Editing a nanobody against the arsenical resistance repressor ArsD

Target, ArsD from Bacillota: MENQTKTKIIVYGLKNDAPAQSGGCGCGPEGCGPQATMGEMYDEMVADLSGKMDNLEFEFIDVMENDLDDESEVVDLMKKEFPIPYVQINDKLRFYGGISSQAIYNDITKA

Starting nanobody: QVQLQESGGGLVAAGGSLRLSCAASGNISSFQLVGWYRQAPGKERELVASIARRGYTDYADSVKGRFTISRDNAKNTVYLAMASLKPEDTAVYYCAALRPREFGVVDLGDIEYDYWGQGTQVTVSS

Computed backbone of the complex, before any changes:
């Protein structure tokens, strides 16, 4: 299968950290219980989308463990202090602040 | 709610300068991002410059070195200083502001800014 027939989904974040939306007081959007890490949210997204769609590729890029292009949209959003994780679909950054399987599914299936 | 009002547009000769102002009725220092956008006839609205909450600035390639965005929190105003103006800079210029969000969409066409001004016309004669 050629790479040009696959949808590439890249998540940029910190694998072992919870998203910034849970980093305020001790009570995040889901209450005061344990918060999923971005890596765990990524794994859940992979499992969910793989069950719904074919021809997907997935990658998690840890922003602290990788050299990012200083001219990239990722670095631009980081400098503007937009909350991680970021979701890139086919070389376009599409979402920030969380990993939503439904939002990703809707974006991919839009004509 | 917060209102944004642009001013400072007008007709200017090529090579000239203008300074646009975007006055906010509320606390401008609380926004995640304040940006200047422009739309020329028959074209899509495009980012010109933006300034983030902590002062990081970003510019479209076409205006780098000629335009400067700045913010005066005491006056609740964001400025766009435009120098070395070209006829290609002719457009309606809009101010926009985005409040902090936990989750959002990234794409110039899909970014939901919370507030937009009415626009101010800049016309650069050749």
């Amino acid at each position: 299968m050629e790479n040009q027939t696959k949808t590439k989904i890249i998540v940029y974040g910190l694998k072992n950290d919870a998203p910034a939306q849970s980093g305020g007081c001790g009570c995040g959007p889901e209450g005061c219980g344990p918060q999923a890490t971005m890596g765990e949210m990524y794994d859940e997204m992979v499992a969910d989308l793989s069950g719904k769609m074919d021809n997907l590729e997935f990658e998690f890029i840890d922003v602290m463990e990788n050299d990012l292009d200083d001219e990239s949209e990722v670095v631009d959003l980081m400098k503007k202090e937009f909350p991680i994780p970021y979701v890139q679909i086919n070389d376009k950054l599409r979402f920030y602040g969380g990993i939503s399987s439904q939002a990703i599914y809707n974006d991919i299936t839009k004509a | 709610q917060v209102q944004l009002q642009e001013s400072g547009g007008g007709l200017v000769a090529a090579g000239g300068s203008l300074r646009l102002s975007c006055a906010a009725s509320g606390n401008i220092s609380s926004f995640q991002l304040v940006g200047w956008y422009r739309q020329a006839p028959g074209k899509e609205r495009e980012l010109v410059a933006s300034i983030a909450r902590r002062g990081y600035t970003d510019y479209a390639d076409s205006v780098k070195g000629r335009f400067t965005i700045s913010r005066d929190n005491a006056k609740n105003t964001v400025y766009l200083a435009m120098a070395s103006l070209k006829p290609e800079d002719t457009a309606v210029y809009y101010c926009a502001a985005l409040r902090p969000r936990e989750f959002g969409v990234v794409d110039l066409g899909d970014i939901e800014y919370d507030y937009w001004g009415q626009g101010t016309q800049v016309t650069v004669s050749s």

The target site combines a helical stretch (Asp76 to Lys80), a strand (Leu93 to Tyr96) and loops bearing Gln21, Glu81, Phe82 and Gly97 to Ser100. Numbering is sequential along each chain, with no antibody scheme. Every structure and outcome here is computed, not measured. Each trial edits the nanobody and is compared with the best design so far.

1. Where does Ser50Ala with Tyr56Leu belong: stronger binder, weaker binder or no change? Prediction: Weaker binder. In CDR2, Tyr56 lies against target Lys79 and Lys80, while leucine reaches only Lys79. Ala50 also loses serine's faint contact with Lys80. Less cover for that lysine may be the cost, though neither edit is isolated.

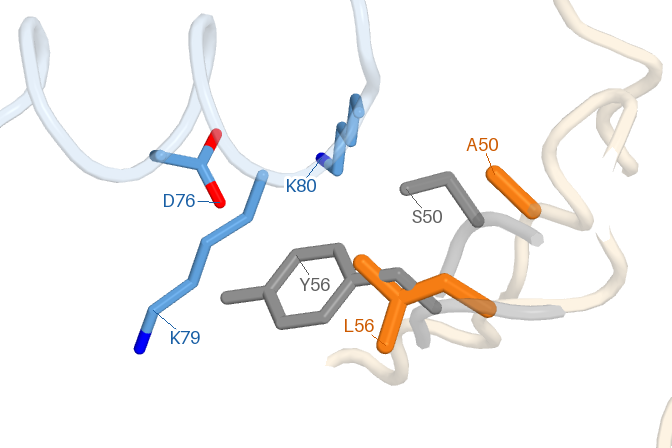
Ser50Ala and Tyr56Leu near target Asp76, Lys79 and Lys80, with old side chains gray, new ones orange and target residues blue. The close-ups each come from a single predicted structure, whose polar contacts are dashed; some don't hold up in repeat predictions, and the text doesn't count them.

2. Is binding stronger or weaker with Gln32Arg and Asp107Glu? Prediction: Neither; about equal. In CDR1, Arg32 keeps glutamine's backbone hydrogen bond to target Glu81 but drops the one to Lys80. In CDR3, Glu107 preserves the salt bridge to target Arg94 and adds packing, but nears the target's own Asp107. The pose shifts, and gains may offset losses.

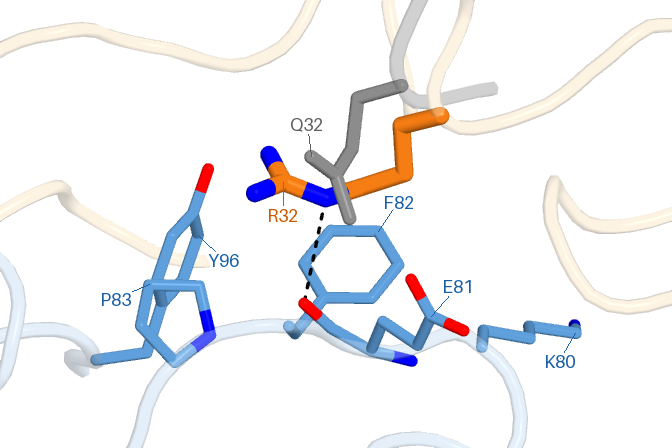
Gln32Arg beside target Lys80, Glu81 and Phe82.

3. What do Gly104Val and Val105Asn do to affinity? Prediction: They lower it. Position 104 in CDR3 loses its backbone hydrogen bond to target Tyr96. Position 105 trades nonpolar packing on target Phe95 for contacts with Gly98 and the Ile99 backbone. The binder moves, and its CDR1 lets go of target Phe82. Either edit could be responsible.

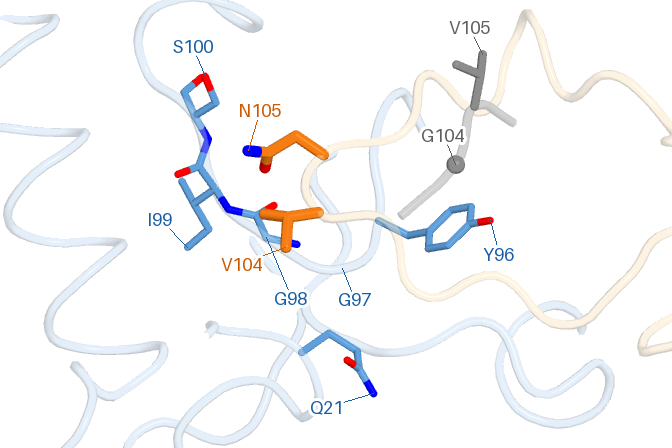
Gly104Val and Val105Asn near target Tyr96 to Ser100, with the old binder laid onto the new pose.

4. Do Arg54Leu and Arg101Lys make a stronger binder, a weaker one or no change? Prediction: No change. Leu54 in CDR2 still rests on target Glu81 without arginine's salt bridge, suggesting that bridge is dispensable. Lys101 in CDR3 retains the positive charge and the light touch on target Pro83 and Tyr96.

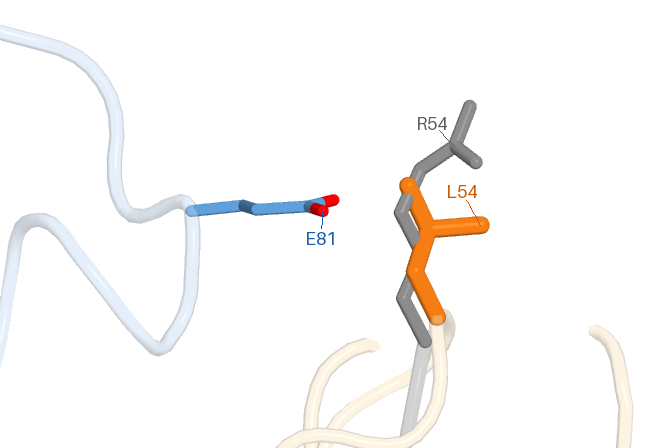
Arg54Leu beside target Glu81.

5. Which word fits binding with Ala52Pro and Gly104Val, stronger or weaker? Prediction: Much weaker. Ala52 in CDR2 packs against target Lys80, and Gly104 bonds to the Tyr96 backbone. The variant cannot be placed reliably, so its contacts are unknown. Both edits restrict backbone shape, which may disturb the loops.

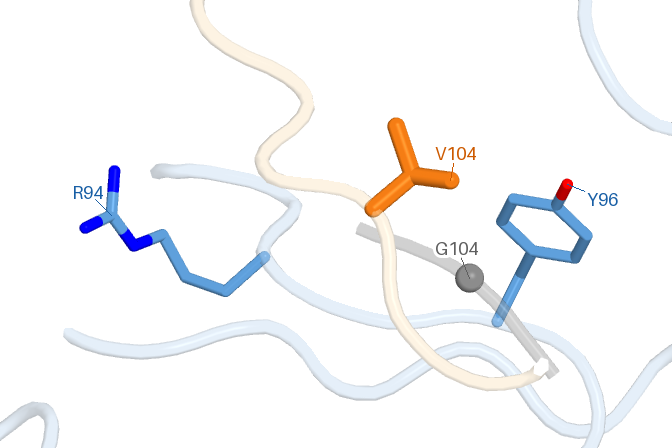
Gly104Val with target Arg94 and Tyr96.

6. How does affinity respond to Arg54Leu with Val106Pro? Prediction: It stays about the same. The salt bridge from position 54 to target Glu81 goes again. Proline, lacking an amide hydrogen, gives up valine's backbone pairing with target Arg94, but bonds to Tyr96 in a shifted pose. CDR3 apparently has more than one way to meet this strand.

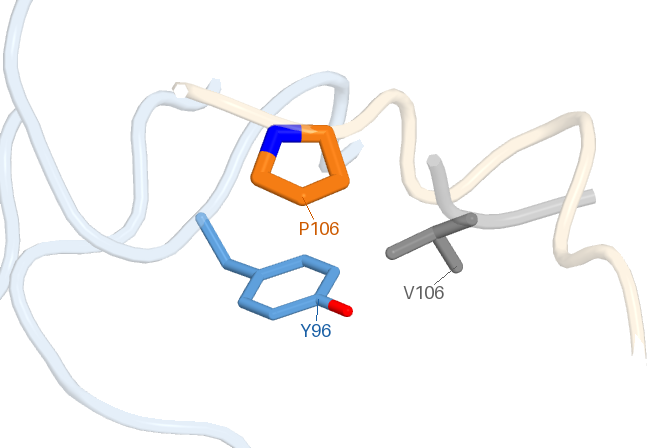
Val106Pro by target Tyr96, with the old binder laid onto the new pose.

7. Is Leu33Phe a stronger binder, a weaker binder or no different? Prediction: Weaker binder. Leu33 in CDR1 touches both target Lys80 and Phe82, whereas phenylalanine keeps only Lys80. The larger, rigid ring probably fits this space poorly.

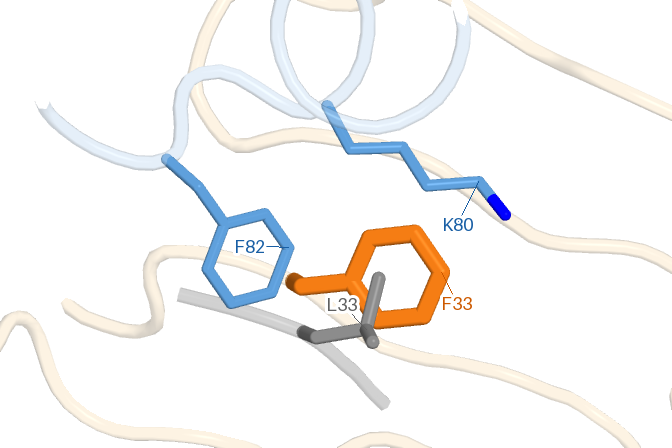
Leu33Phe beside target Lys80 and Phe82.

8. Does Glu102Thr make binding stronger or weaker? Prediction: Stronger. Glu102 in CDR3 leans on target Gln21, which the shorter threonine only grazes. The binder resettles: Phe103 leaves target Phe95 and Gly98, while Val105 gains Gly98, Tyr56 gains Asp76, and Arg54 makes a backbone hydrogen bond with Glu81. The benefit seems to come from this wider rearrangement. Thr102 is carried forward.

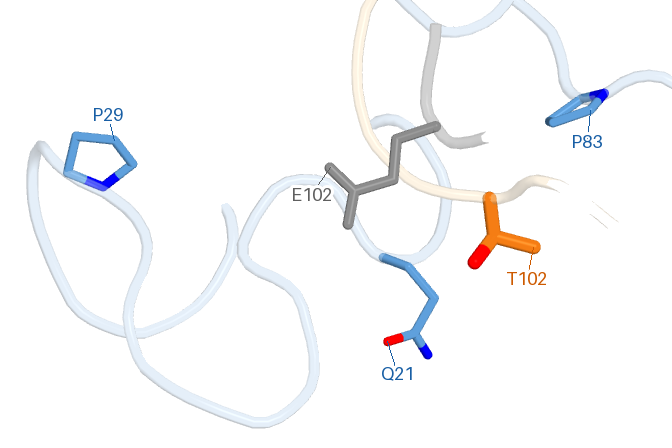
Glu102Thr with target Gln21, Pro29 and Pro83.

9. What does Leu98Val do to affinity? Prediction: It lowers it sharply. Leu98 in CDR3 packs against target Phe82, while valine, one carbon shorter, makes no lasting contact. Hydrophobic reach to this ring appears important.

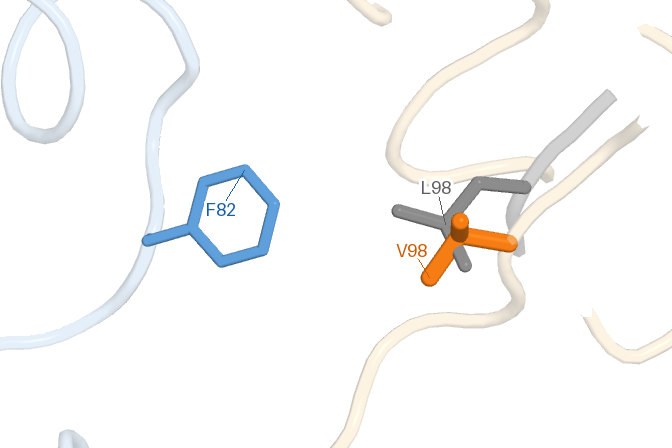
Leu98Val near target Phe82.

10. Where does Arg101Ala fall: stronger binder, weaker binder or no change? Prediction: A much weaker binder. Both side chains merely brush target Pro83 and Tyr96, so direct contacts do not explain it. The pose changes, and Tyr56 loses its hydrogen bond to target Asp76. Since lysine is tolerated in trial 4, length or positive charge may support the loop.

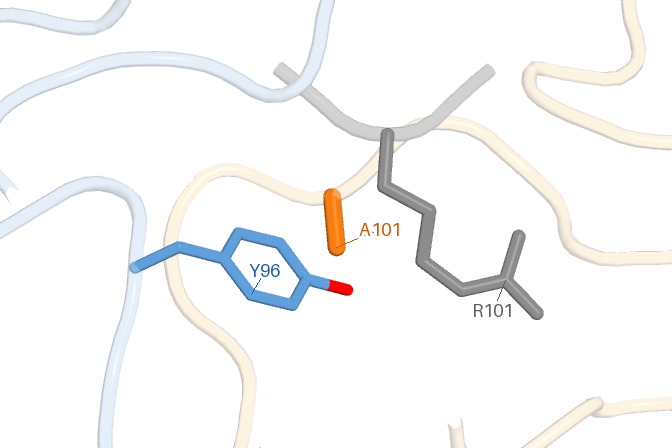
Arg101Ala near target Tyr96.

11. Stronger or weaker: how does Gln32Glu bind? Prediction: Much weaker. Glutamine hydrogen-bonds to the backbone of target Lys80; glutamate, with no side-chain donor, just packs on Phe82. The binder shifts, and Arg53 loses its salt bridge to target Glu81. Arginine is tolerated in trial 2, suggesting this position needs a donor and dislikes negative charge near Glu81.

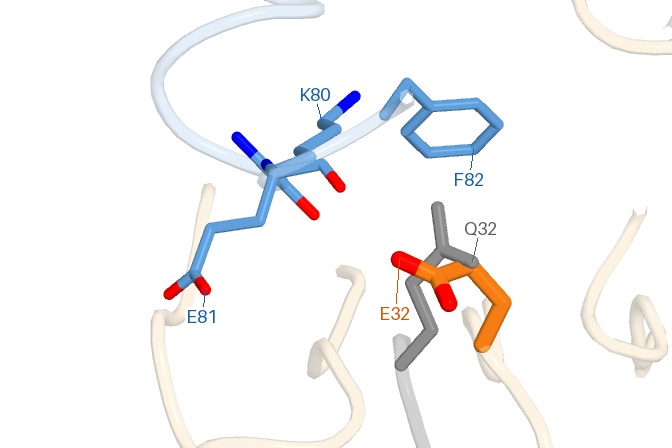
Gln32Glu beside target Lys80, Glu81 and Phe82.

12. What happens to affinity with Gly104Thr? Prediction: It falls. Glycine now skims target Tyr96 to Gly98, while threonine contacts Ser22. Together with the valine variants, this suggests that the loop needs glycine's flexibility or small size.

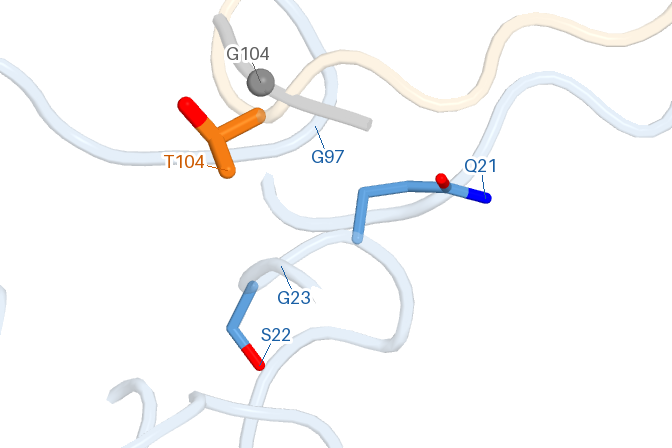
Gly104Thr among target Gln21, Ser22, Gly23 and Gly97.

13. Does Arg53Leu give a stronger binder, a weaker binder or no change? Prediction: A much weaker binder. Arg53 in CDR2 forms a salt bridge with target Glu81, which uncharged leucine hardly reaches. The bridge from binder Asp107 to target Arg94 also goes. Position 53 looks like Glu81's important charge partner in this pose.

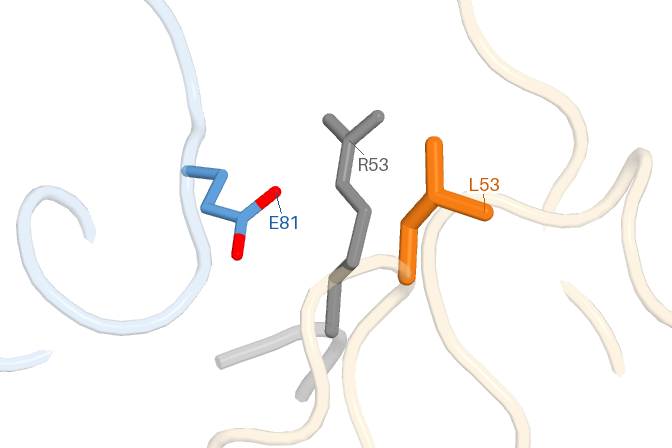
Arg53Leu near target Glu81.

14. With Ile28Leu and Ile111Leu, is binding stronger or weaker? Prediction: Stronger. Position 28 in CDR1 has no stable target contact either way. Leu111 in CDR3 keeps target Phe82 but releases Tyr96, while Leu108 gains Phe82 and Gly104 makes a backbone hydrogen bond with Gln21. Better packing around Phe82 is plausible, but the credit cannot be divided. Both edits are carried forward.

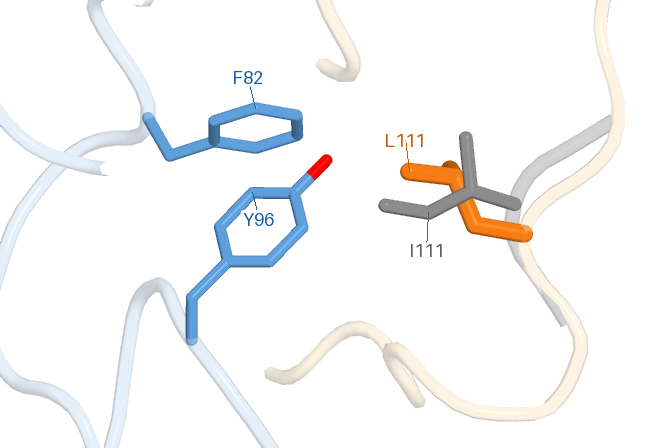
Ile111Leu beside target Phe82 and Tyr96.

15. How does Asp110Glu affect affinity? Prediction: It raises it. Neither acid at this CDR3 position holds a steady contact with the target, and binder Tyr56 loses some packing on target Asp76, so the contacts leave the gain unexplained. Glu110 is carried forward.

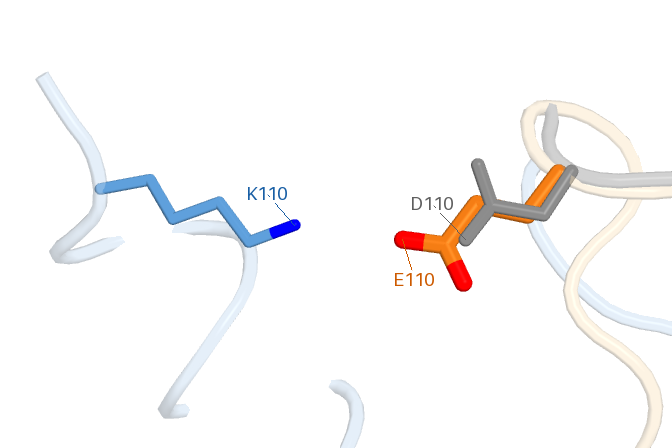
Binder edit Asp110Glu with target Lys110.

16. Which describes Asp107Asn: stronger binder, weaker binder or no change? Prediction: A much weaker binder. Both residues pack against target Phe95, but the charge goes, as does Gly104's bond to target Gln21. Glutamate is tolerated in trial 2, so attraction to target Arg94 may matter even without a steady salt bridge.

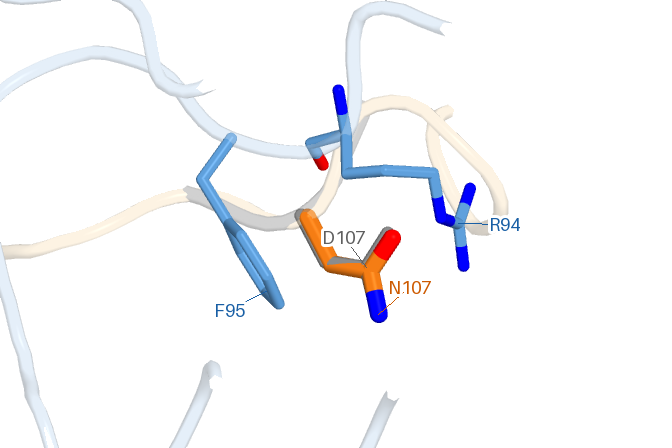
Asp107Asn beside target Arg94 and Phe95.

17. Is the Leu108Asp variant's binding stronger or weaker? Prediction: Weaker. Leu108 in CDR3 nestles against target Leu77, Leu93, Arg94 and Tyr96 and pairs with the Arg94 backbone. Aspartate only grazes target Lys92 and Arg94, and the shifted binder loses CDR2 bonds to Glu81 and Asp76. A charge probably cannot settle into this largely nonpolar patch.

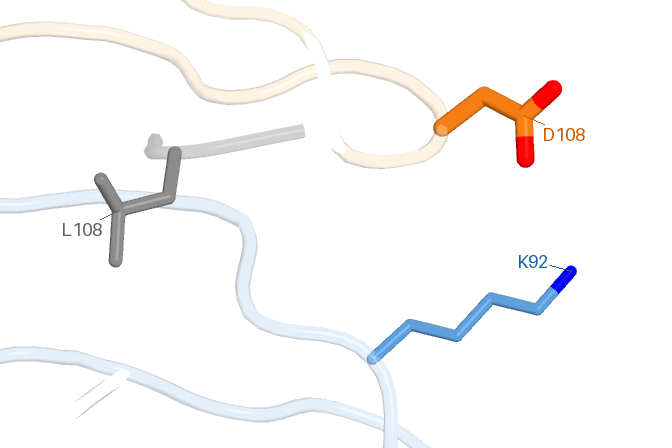
Leu108Asp near target Lys92, with the old binder laid onto the new pose.

The best design overall comes from trial 15 and carries Ile28Leu, Glu102Thr, Asp110Glu and Ile111Leu. It is predicted to bind far more strongly than the start, with a confidently modelled interface.

Final nanobody: QVQLQESGGGLVAAGGSLRLSCAASGNLSSFQLVGWYRQAPGKERELVASIARRGYTDYADSVKGRFTISRDNAKNTVYLAMASLKPEDTAVYYCAALRPRTFGVVDLGELEYDYWGQGTQVTVSS

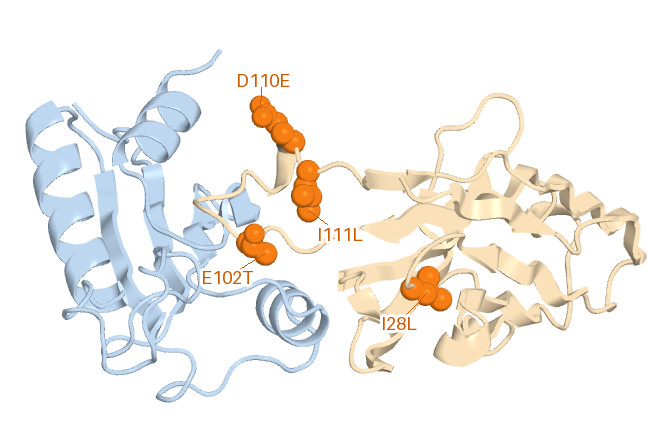
The final complex, with target pale blue, binder pale orange and side chains that differ from the start as orange spheres.

What does this target want from a binder? The predictions favor leucines at binder positions 33, 98 and 111 around target Phe82, and at 108 against target Leu77, Leu93 and Tyr96. In the final model, binder Val106 and Leu108 pair backbones with the target strand, and Val105 covers target Phe95 and the following loop. Around target Asp76 to Glu81, the predictions favor a hydrogen-bond donor at binder position 32, arginine at 53 and, less certainly, tyrosine at 56, while 54 can lose its charge. Within CDR3 they favor a long basic residue at 101, threonine at 102, glycine at 104, an acid at 107 and glutamate at 110. They argue against acids at 32 or 108, a bulky ring at 33, shortening 98, branched residues at 104, and removing the charge at 53, 101 or 107.